Redesigning a minibinder against a GntR family transcriptional regulator

The starting design was a 69-residue, three-helix minibinder lying against a mostly helical surface of its target, a GntR family transcriptional regulator. Every structure and outcome here was computed, and none was measured in an experiment.

Target sequence: MNRDQFFFHDLSHFPIVTAKHGGAPDGYSASWIREMEMLVNNPQPFVLVVPDMRQEAGHEDRKAMVEWQTTNMPRLRARCRAFIAVERDAEALEKIRKRAEKMARAFDMPFLAVASATEAMQCAREVLGQAGPGGFNLS

Starting binder: NIKKALKKFDKLDKEIEKLIKKLKKMREKGEKIDEKLIKELEKVMDELEEVFEKYGVPYPFFPIIYRIQ

A model of the two together, with the target as the first chain:
């Protein structure tokens, strides 16, 4: 897997994959989808960390990405062991955790939220240590 | 049905985008928070969350966290 082809994902700590945000031009979803295809085609399981989210994508890019995720959820579930969001504000973090619980049930895969990037990396390492064949299940 | 779920996502996501734009404009003008718009935004977000739960459509993945700056 060629790390030089990743612009919207930081693979420096692979199999911990960190989403990059900010500066994405309109229409970037096609490149994002290609990167996701490379990740799910790679046989090594990974964890996706989202360290700080702003709603910078336009509707059409969000729509394209949601369509890809919805269509390819079985492929994501086979390789992505968890999705981990970072939110530093305690009140916002509690709201995100409630949503993460619903998402985890809907997709049969861990969706987690933590208060810091350091905590996210710790959580990701724990998930990867537990994510052998037979899998981690939050249902 | 995935197609039905994605159509609902399309509609609800556009409405969320409109509401966020209104709130951002009010913030840029220094106006006080409009509680009616906040309640409407929360209502539309709840509807979108039901689509995700019922149909297995991901809530904006890695989630698009709707934060007004």
């Amino acid at each position: 897997m060629n790390r030089d082809q990743f612009f919207f994902h930081d693979l420096s700590h692979f199999p911990i994959v960190t989403a990059k945000h900010g500066g994405a031009p309109d229409g970037y979803s096609a490149s994002w989808i290609r990167e996701m295809e490379m990740l799910v085609n790679n046989p090594q399981p990974f964890v996706l960390v989202v360290p700080d989210m702003r709603q910078e994508a336009g509707h059409e890019d969000r729509k394209a990405m949601v369509e890809w995720q919805t269509t390819n959820m079985p492929r994501l579930r086979a390789r992505c062991r968890a999705f981990i969001a970072v939110e530093r504000d305690a009140e916002a973090l509690e709201k995100i955790r409630k949503r993460a619980e619903k998402m985890a049930r809907a997709f049969d895969m861990p969706f987690l939220a933590v208060a810091s990037a350091t905590e996210a990396m710790q959580c990701a390492r724990e998930v990867l240590g537990q994510a052998g064949p037979g899998g981690f299940n939050l249902s | 049905n995935i197609k039905k779920a994605l159509k609902k996502f399309d509609k609800l996501d556009k409405e969320i985008e409109k509401l966020i734009k209104k709130l951002k404009k009010m913030r840029e003008k220094g106006e006080k928070i409009d509680e009616k718009l906040i309640k409407e935004l929360e209502k539309v977000m709840d509807e979108l969350e039901e689509v995700f739960e019922k149909y297995g459509v991901p809530y904006p993945f890695f989630p698009i966290i709707y934060r007004i700056q």

Binder helix 1 ran along the target from His59 to Thr70, with the binder's Phe9 against target Val66 and its acidic side chains paired with target Arg62 and Lys63. Helix 2 reached target Lys102 and Met103, while the following loop and helix 3 met target Gln69, Met73, Ile96 and Phe107. Each trial modified the incumbent, the best design so far. Swapped residues always belong to the binder, and the residues they touch to the target.

1. Phe62Met, Ile64Ala and Ile65Phe altered helix 3, where Phe62 grazed target Met53, Ile64 had no stable partner and Ile65 rested on Ile96. The set was predicted to be harmless but no better, so the starting design stayed. None of the new side chains settled on the target.

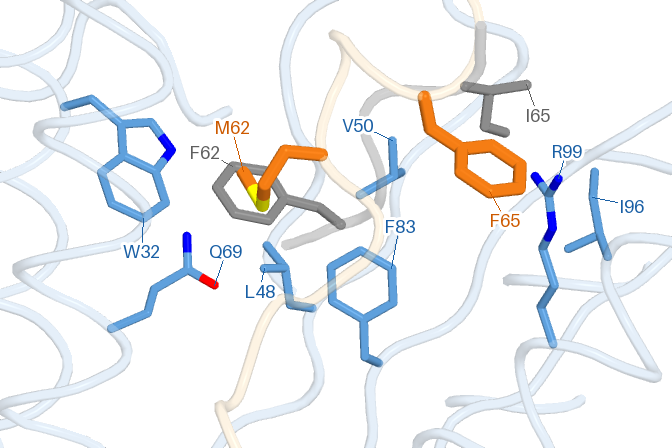
Phe62Met and Ile65Phe near target Gln69, Phe83 and Ile96, with old side chains gray, new ones orange and target residues blue. Only one of the repeated predictions is pictured each time, with dashes for its possible hydrogen bonds; the text counts only contacts that most of the models share.

2. Glu49Gln, Phe61Leu and Ile65Met replaced a salt bridge to target Lys102 and contacts with Gln69 and Ile96, respectively. The prediction was neutral, and the swaps were dropped. Leu61 reached Phe83, Met109 and Phe111, and Met65 made a backbone hydrogen bond with Met53, but the lost salt bridge may have offset these gains.

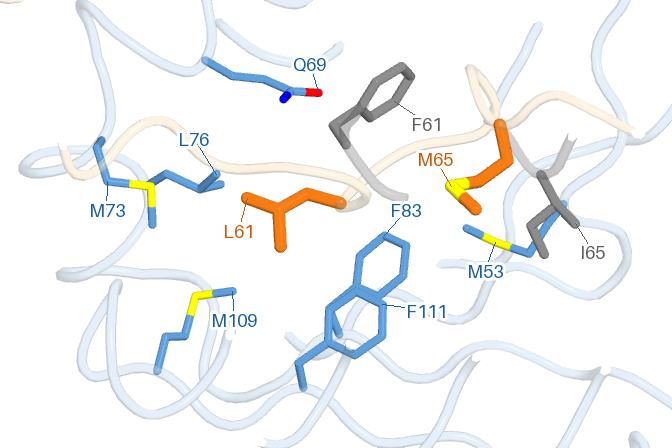
Phe61Leu and Ile65Met with target Met53, Gln69, Phe83 and Phe111.

3. Glu53Ile, Tyr55Leu and Pro60Ile changed loosely engaged residues: Glu53 brushed target Lys102, Arg105 and Ala106, Tyr55 had no lasting contact, and Pro60 skimmed Val66. Together they were predicted to be helpful, giving a new incumbent. Ile53 lay against Lys102 and Met103, and the binder shifted, its Glu42 and Asp46 pairing with target Lys95 and Arg99. A better seat for acidic helix 2 on this basic stretch probably contributed, though no single swap can be credited.

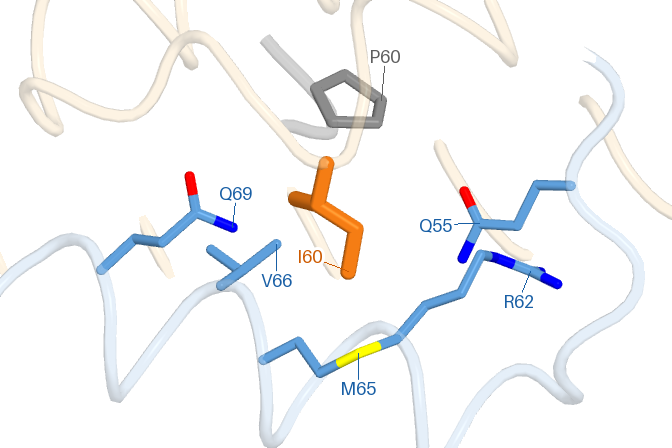
Pro60Ile with target Met65, Val66 and Gln69.

4. Asp13Leu, Tyr59Leu and Tyr66Met came next. Asp13 had a hydrogen bond to target His59 and a salt bridge to Arg62, while neither tyrosine had a stable partner. The combination was predicted to be harmful. Leu59 found Met103, and Leu13 touched His59 and Arg62 but could not replace the carboxylate's polar bonds, which was the likely cost.

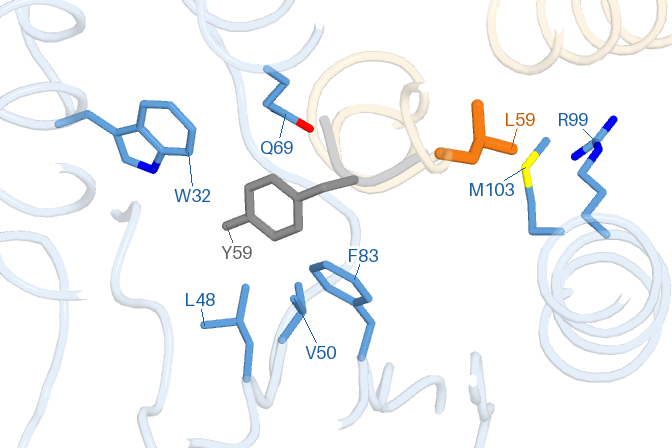
Tyr59Leu with target Phe83, Arg99 and Met103.

5. Asp13Gln and Lys14Thr changed the same aspartate and a neighbor that leaned on target His59. This pair also came out as harmful in the prediction. Gln13 still hydrogen-bonded to His59 but formed no salt bridge, and Thr14 scarcely reached the histidine. Along with trial 4, this suggested that position 13 needed its charge, although it was never changed alone.

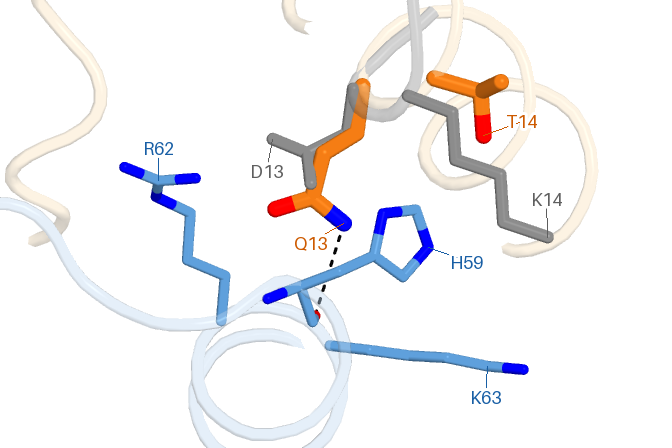
Asp13Gln and Lys14Thr with target His59, Arg62 and Lys63.

6. Phe9Ile, Glu17Gln and Leu55Met replaced a ring spanning target Arg62, Lys63 and Val66, a salt bridge to Arg62, and a glancing contact with Val66 and Thr70. The predicted effect was harmful. Ile9 kept only Val66, and Gln17 hardly met Arg62. Either the smaller nonpolar surface or the missing charge could have been responsible.

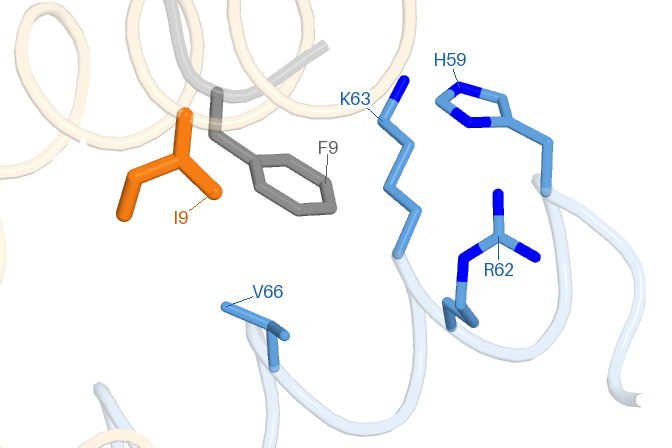
Phe9Ile with target Arg62, Lys63 and Val66.

7. Before Glu17Met, Ile64Phe and Tyr66Ile, Glu17 paired with target Arg62, Ile64 rested on that arginine, and Tyr66 was unengaged. The swaps were predicted to be harmless, with no gain, and were not kept. Met17 lay on His59 and Arg62, and Phe64 stayed on Arg62. Packing may have compensated for the lost charge, as may a restored salt bridge from binder Asp10 to target Lys63.

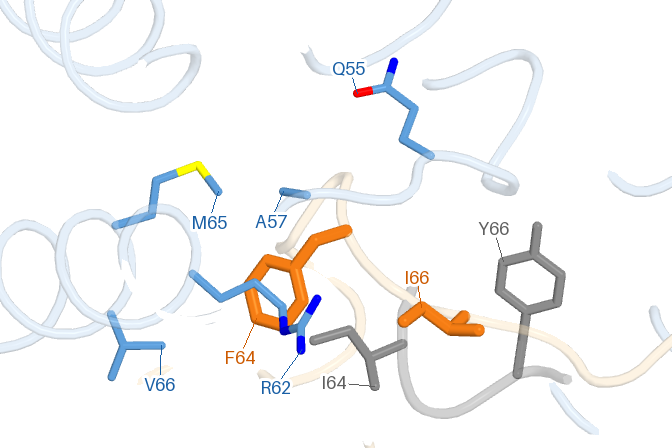
Ile64Phe and Tyr66Ile near target Gln55 and Arg62, with the old binder overlaid on the new pose.

8. Leu55Ile, Val57Thr and Ile60Leu spanned the loop before helix 3. Leu55 grazed target Val66 and Thr70, Val57 sat on Gln69 and Thr70, and Ile60 had no firm contact. Predicted binding was essentially unchanged, and the incumbent stood. Thr57 hydrogen-bonded to Gln69 and Leu60 reached Gln69 and Phe83, so the contacts did not explain the lack of benefit.

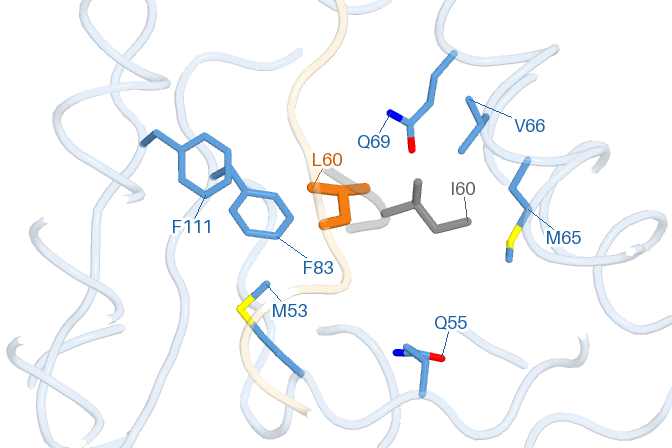
Ile60Leu with target Gln69, Phe83 and Phe111.

9. Pro58Val and Tyr59Phe exchanged a proline nestled against target Met73, Phe107 and Phe111, and an unengaged tyrosine. The result was again predicted to be neutral and was set aside. Val58 touched Phe83 and bonded through its backbone to Gln69, while Phe59 met Arg99 and Met103, apparently an even trade.

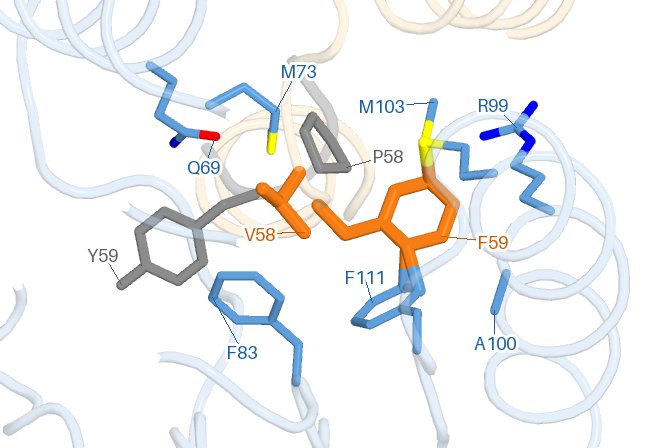
Pro58Val and Tyr59Phe with target Gln69, Phe83, Arg99 and Met103.

10. Pro63Leu, Ile64Ala and Ile65Phe changed the end of helix 3, where Pro63 skimmed target Arg54, Ile64 lay on Arg62 and Ile65 now lacked a partner. The trio was predicted to be helpful and was carried forward. Phe65 lodged among Tyr28, Gln55, Glu56, Ala57, Arg62 and Met65, and both Ala64 and Phe65 made backbone hydrogen bonds with the target loop at Gln55. An enclosed ring beside paired backbones plausibly explained the gain. The same swaps at 64 and 65 had found no hold in trial 1, so they probably depended on context, such as binder Leu63, the retained Phe62 or the earlier shift in pose.

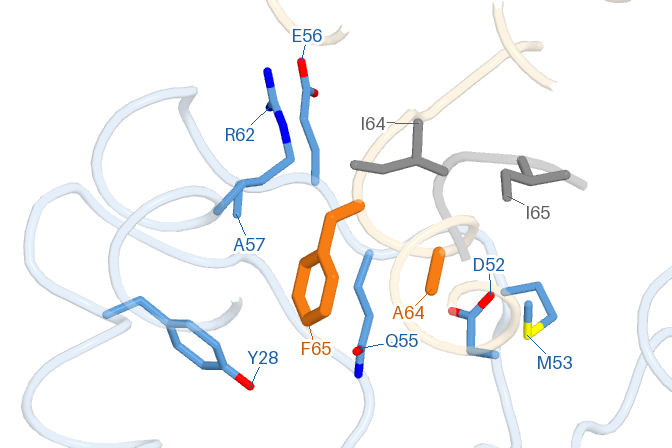
Ile65Phe and Ile64Ala near target Tyr28, Met53, Gln55 and Ala57, with the old binder overlaid on the new pose.

11. Phe9Leu and Leu63Ile replaced the ring on target Lys63 and Val66 and a leucine just touching Met53 and Arg99. They were predicted to be very harmful. Leu9 held only Val66, Ile63 brushed Ile96, and binder Phe62 came off target Val66. As in trial 6, a smaller aliphatic residue seemed a poor substitute at position 9, though a β-branched residue in helix 3 may have added to the damage.

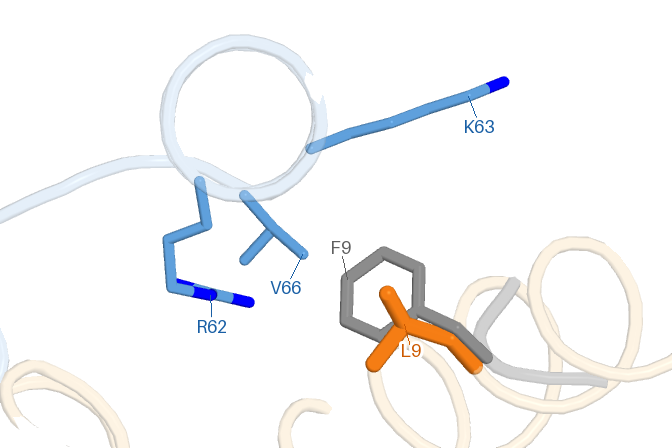
Phe9Leu with target Arg62, Lys63 and Val66.

12. Gly56Phe, Phe65His and Arg67Tyr changed a glycine near target Met73 and Phe107, the ring beside Tyr28, and an arginine lying on Arg54 and Glu56. The modelled effect was strongly harmful. Phe56 gained closer contact with Met73 and Phe107, but the binder moved, His65 left the site and its backbone bonds, and Tyr67 made only faint contact. The more polar histidine probably suited that site poorly.

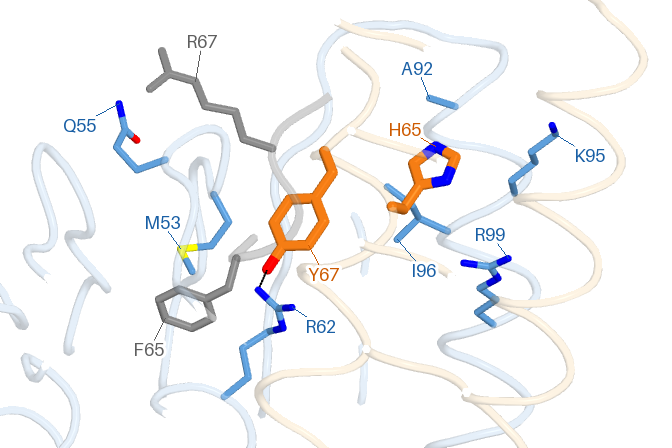
Phe65His and Arg67Tyr near target Met53, Gln55, Ala92 and Arg99, with the old binder overlaid on the new pose.

13. Met45Leu and Phe65Ser altered a marginal contact with target Arg99 and the same enclosed ring. This was predicted to be harmful. Leu45 behaved much like methionine, whereas Ser65 only grazed Gln55 and binder Ala64 lost its backbone bond there. Removing the ring was therefore the likelier cause.

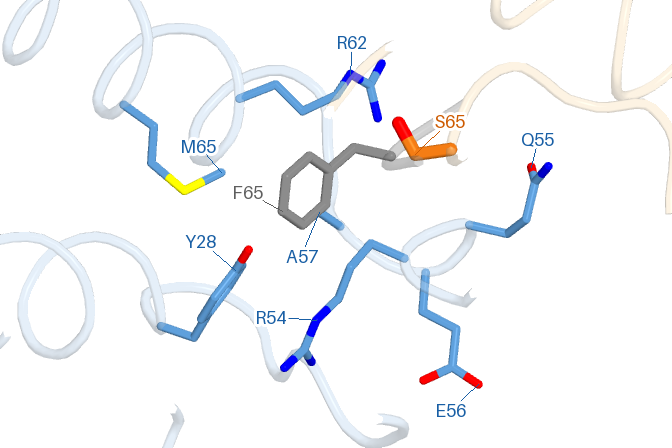
Phe65Ser with target Tyr28, Gln55, Arg62 and Met65.

14. Ile2Val and Glu17Pro replaced a contact with target Thr70 and the salt bridge to Arg62. The prediction marked them as harmful. Both new residues fell short of firm contact. Since methionine had been tolerated at 17, proline's disruption of the helix may have mattered more than the lost charge.

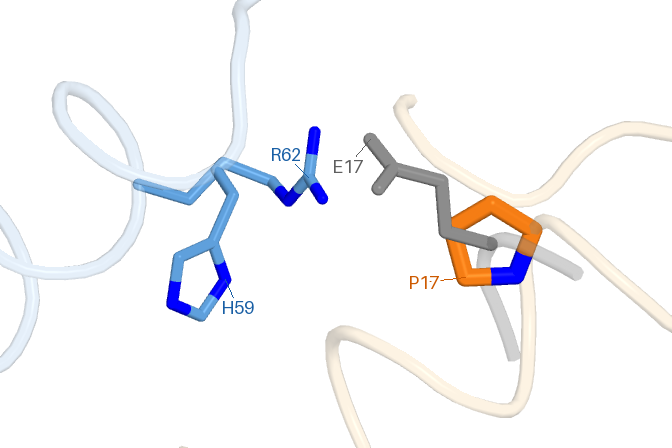
Glu17Pro with target His59 and Arg62.

15. Glu49Asn and Phe65Gln changed an acid now bridging target Arg99 and Lys102, and the ring beside Tyr28. These too were predicted to be harmful. The pose shifted, Asn49 touched Arg99 without a salt bridge, and Gln65 moved to Met53 and Arg99. Every polar replacement at 65 had thus given up the ring's packing, though here the lost charge may have shared the blame.

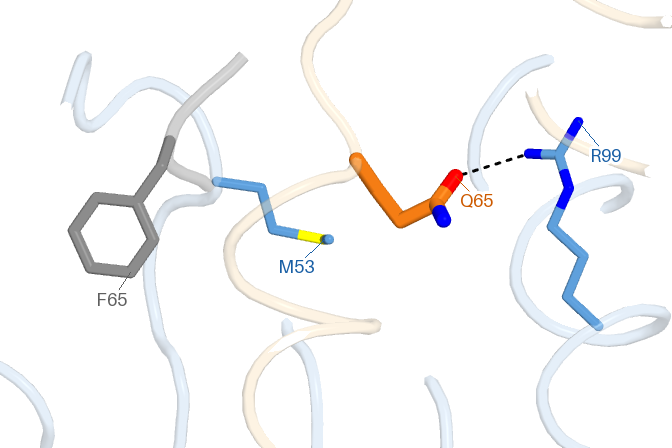
Phe65Gln near target Met53 and Arg99, with the old binder overlaid on the new pose.

16. Ile2Lys and Phe61Met exchanged a residue on target Thr70 and a ring against Val50, Phe83 and Phe111. The pair was predicted to be helpful and was kept. Lys2 stayed on Thr70, Met61 traded Val50 for Leu76 while retaining both phenylalanines, and binder Arg67 paired with target Glu87. Flexible methionine may have fitted this nonpolar patch better, but the swaps were not tested separately.

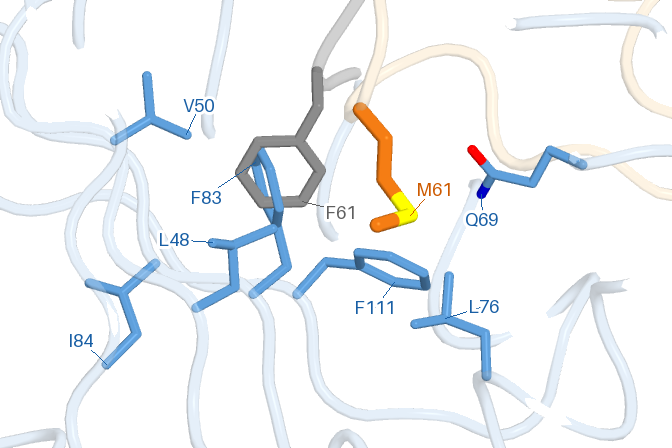
Phe61Met with target Val50, Leu76, Phe83 and Phe111.

The best design was that of trial 16, carrying Ile2Lys, Glu53Ile, Tyr55Leu, Pro60Ile, Phe61Met, Pro63Leu, Ile64Ala and Ile65Phe. It was predicted to bind far better than the start, with a confidently modelled interface.

Final binder: NKKKALKKFDKLDKEIEKLIKKLKKMREKGEKIDEKLIKELEKVMDELEEVFIKLGVPYIMFLAFYRIQ

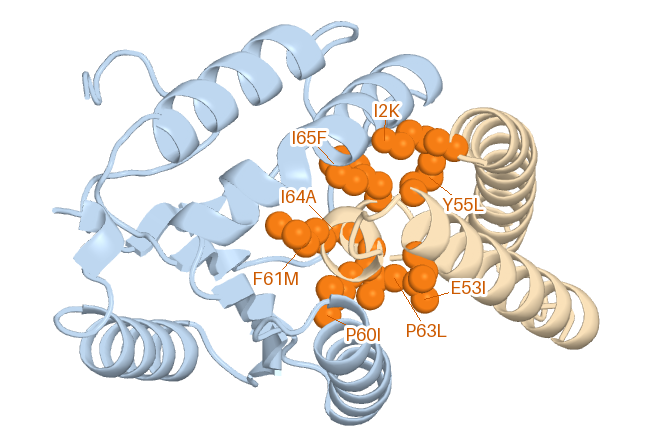
The final complex, with the target pale blue, the binder pale orange and side chains that differ from the start as orange spheres.

For this target, the predictions favored acidic helices combined with a nonpolar helix 3. On binder helix 1, they favored an aromatic ring at 9 over target Lys63 and Val66, and acids at 10 and 13 facing His59, Arg62 and Lys63, while position 17 accepted glutamate or methionine. On helix 2, the favored design set acids at 42, 46, 49 and 50 against target Lys95, Arg99 and Lys102, with isoleucine at 53 on Met103. Helix 3 did best with aliphatic residues at 60 and 61 against target Phe83 and Phe111, and with Leu63, Ala64 and Phe65 along the target loop from Met53 to Ala57. The changes to avoid, each inferred from combined swaps, were a smaller aliphatic residue at 9, loss of the charge at 13, proline at 17 and a polar side chain at 65.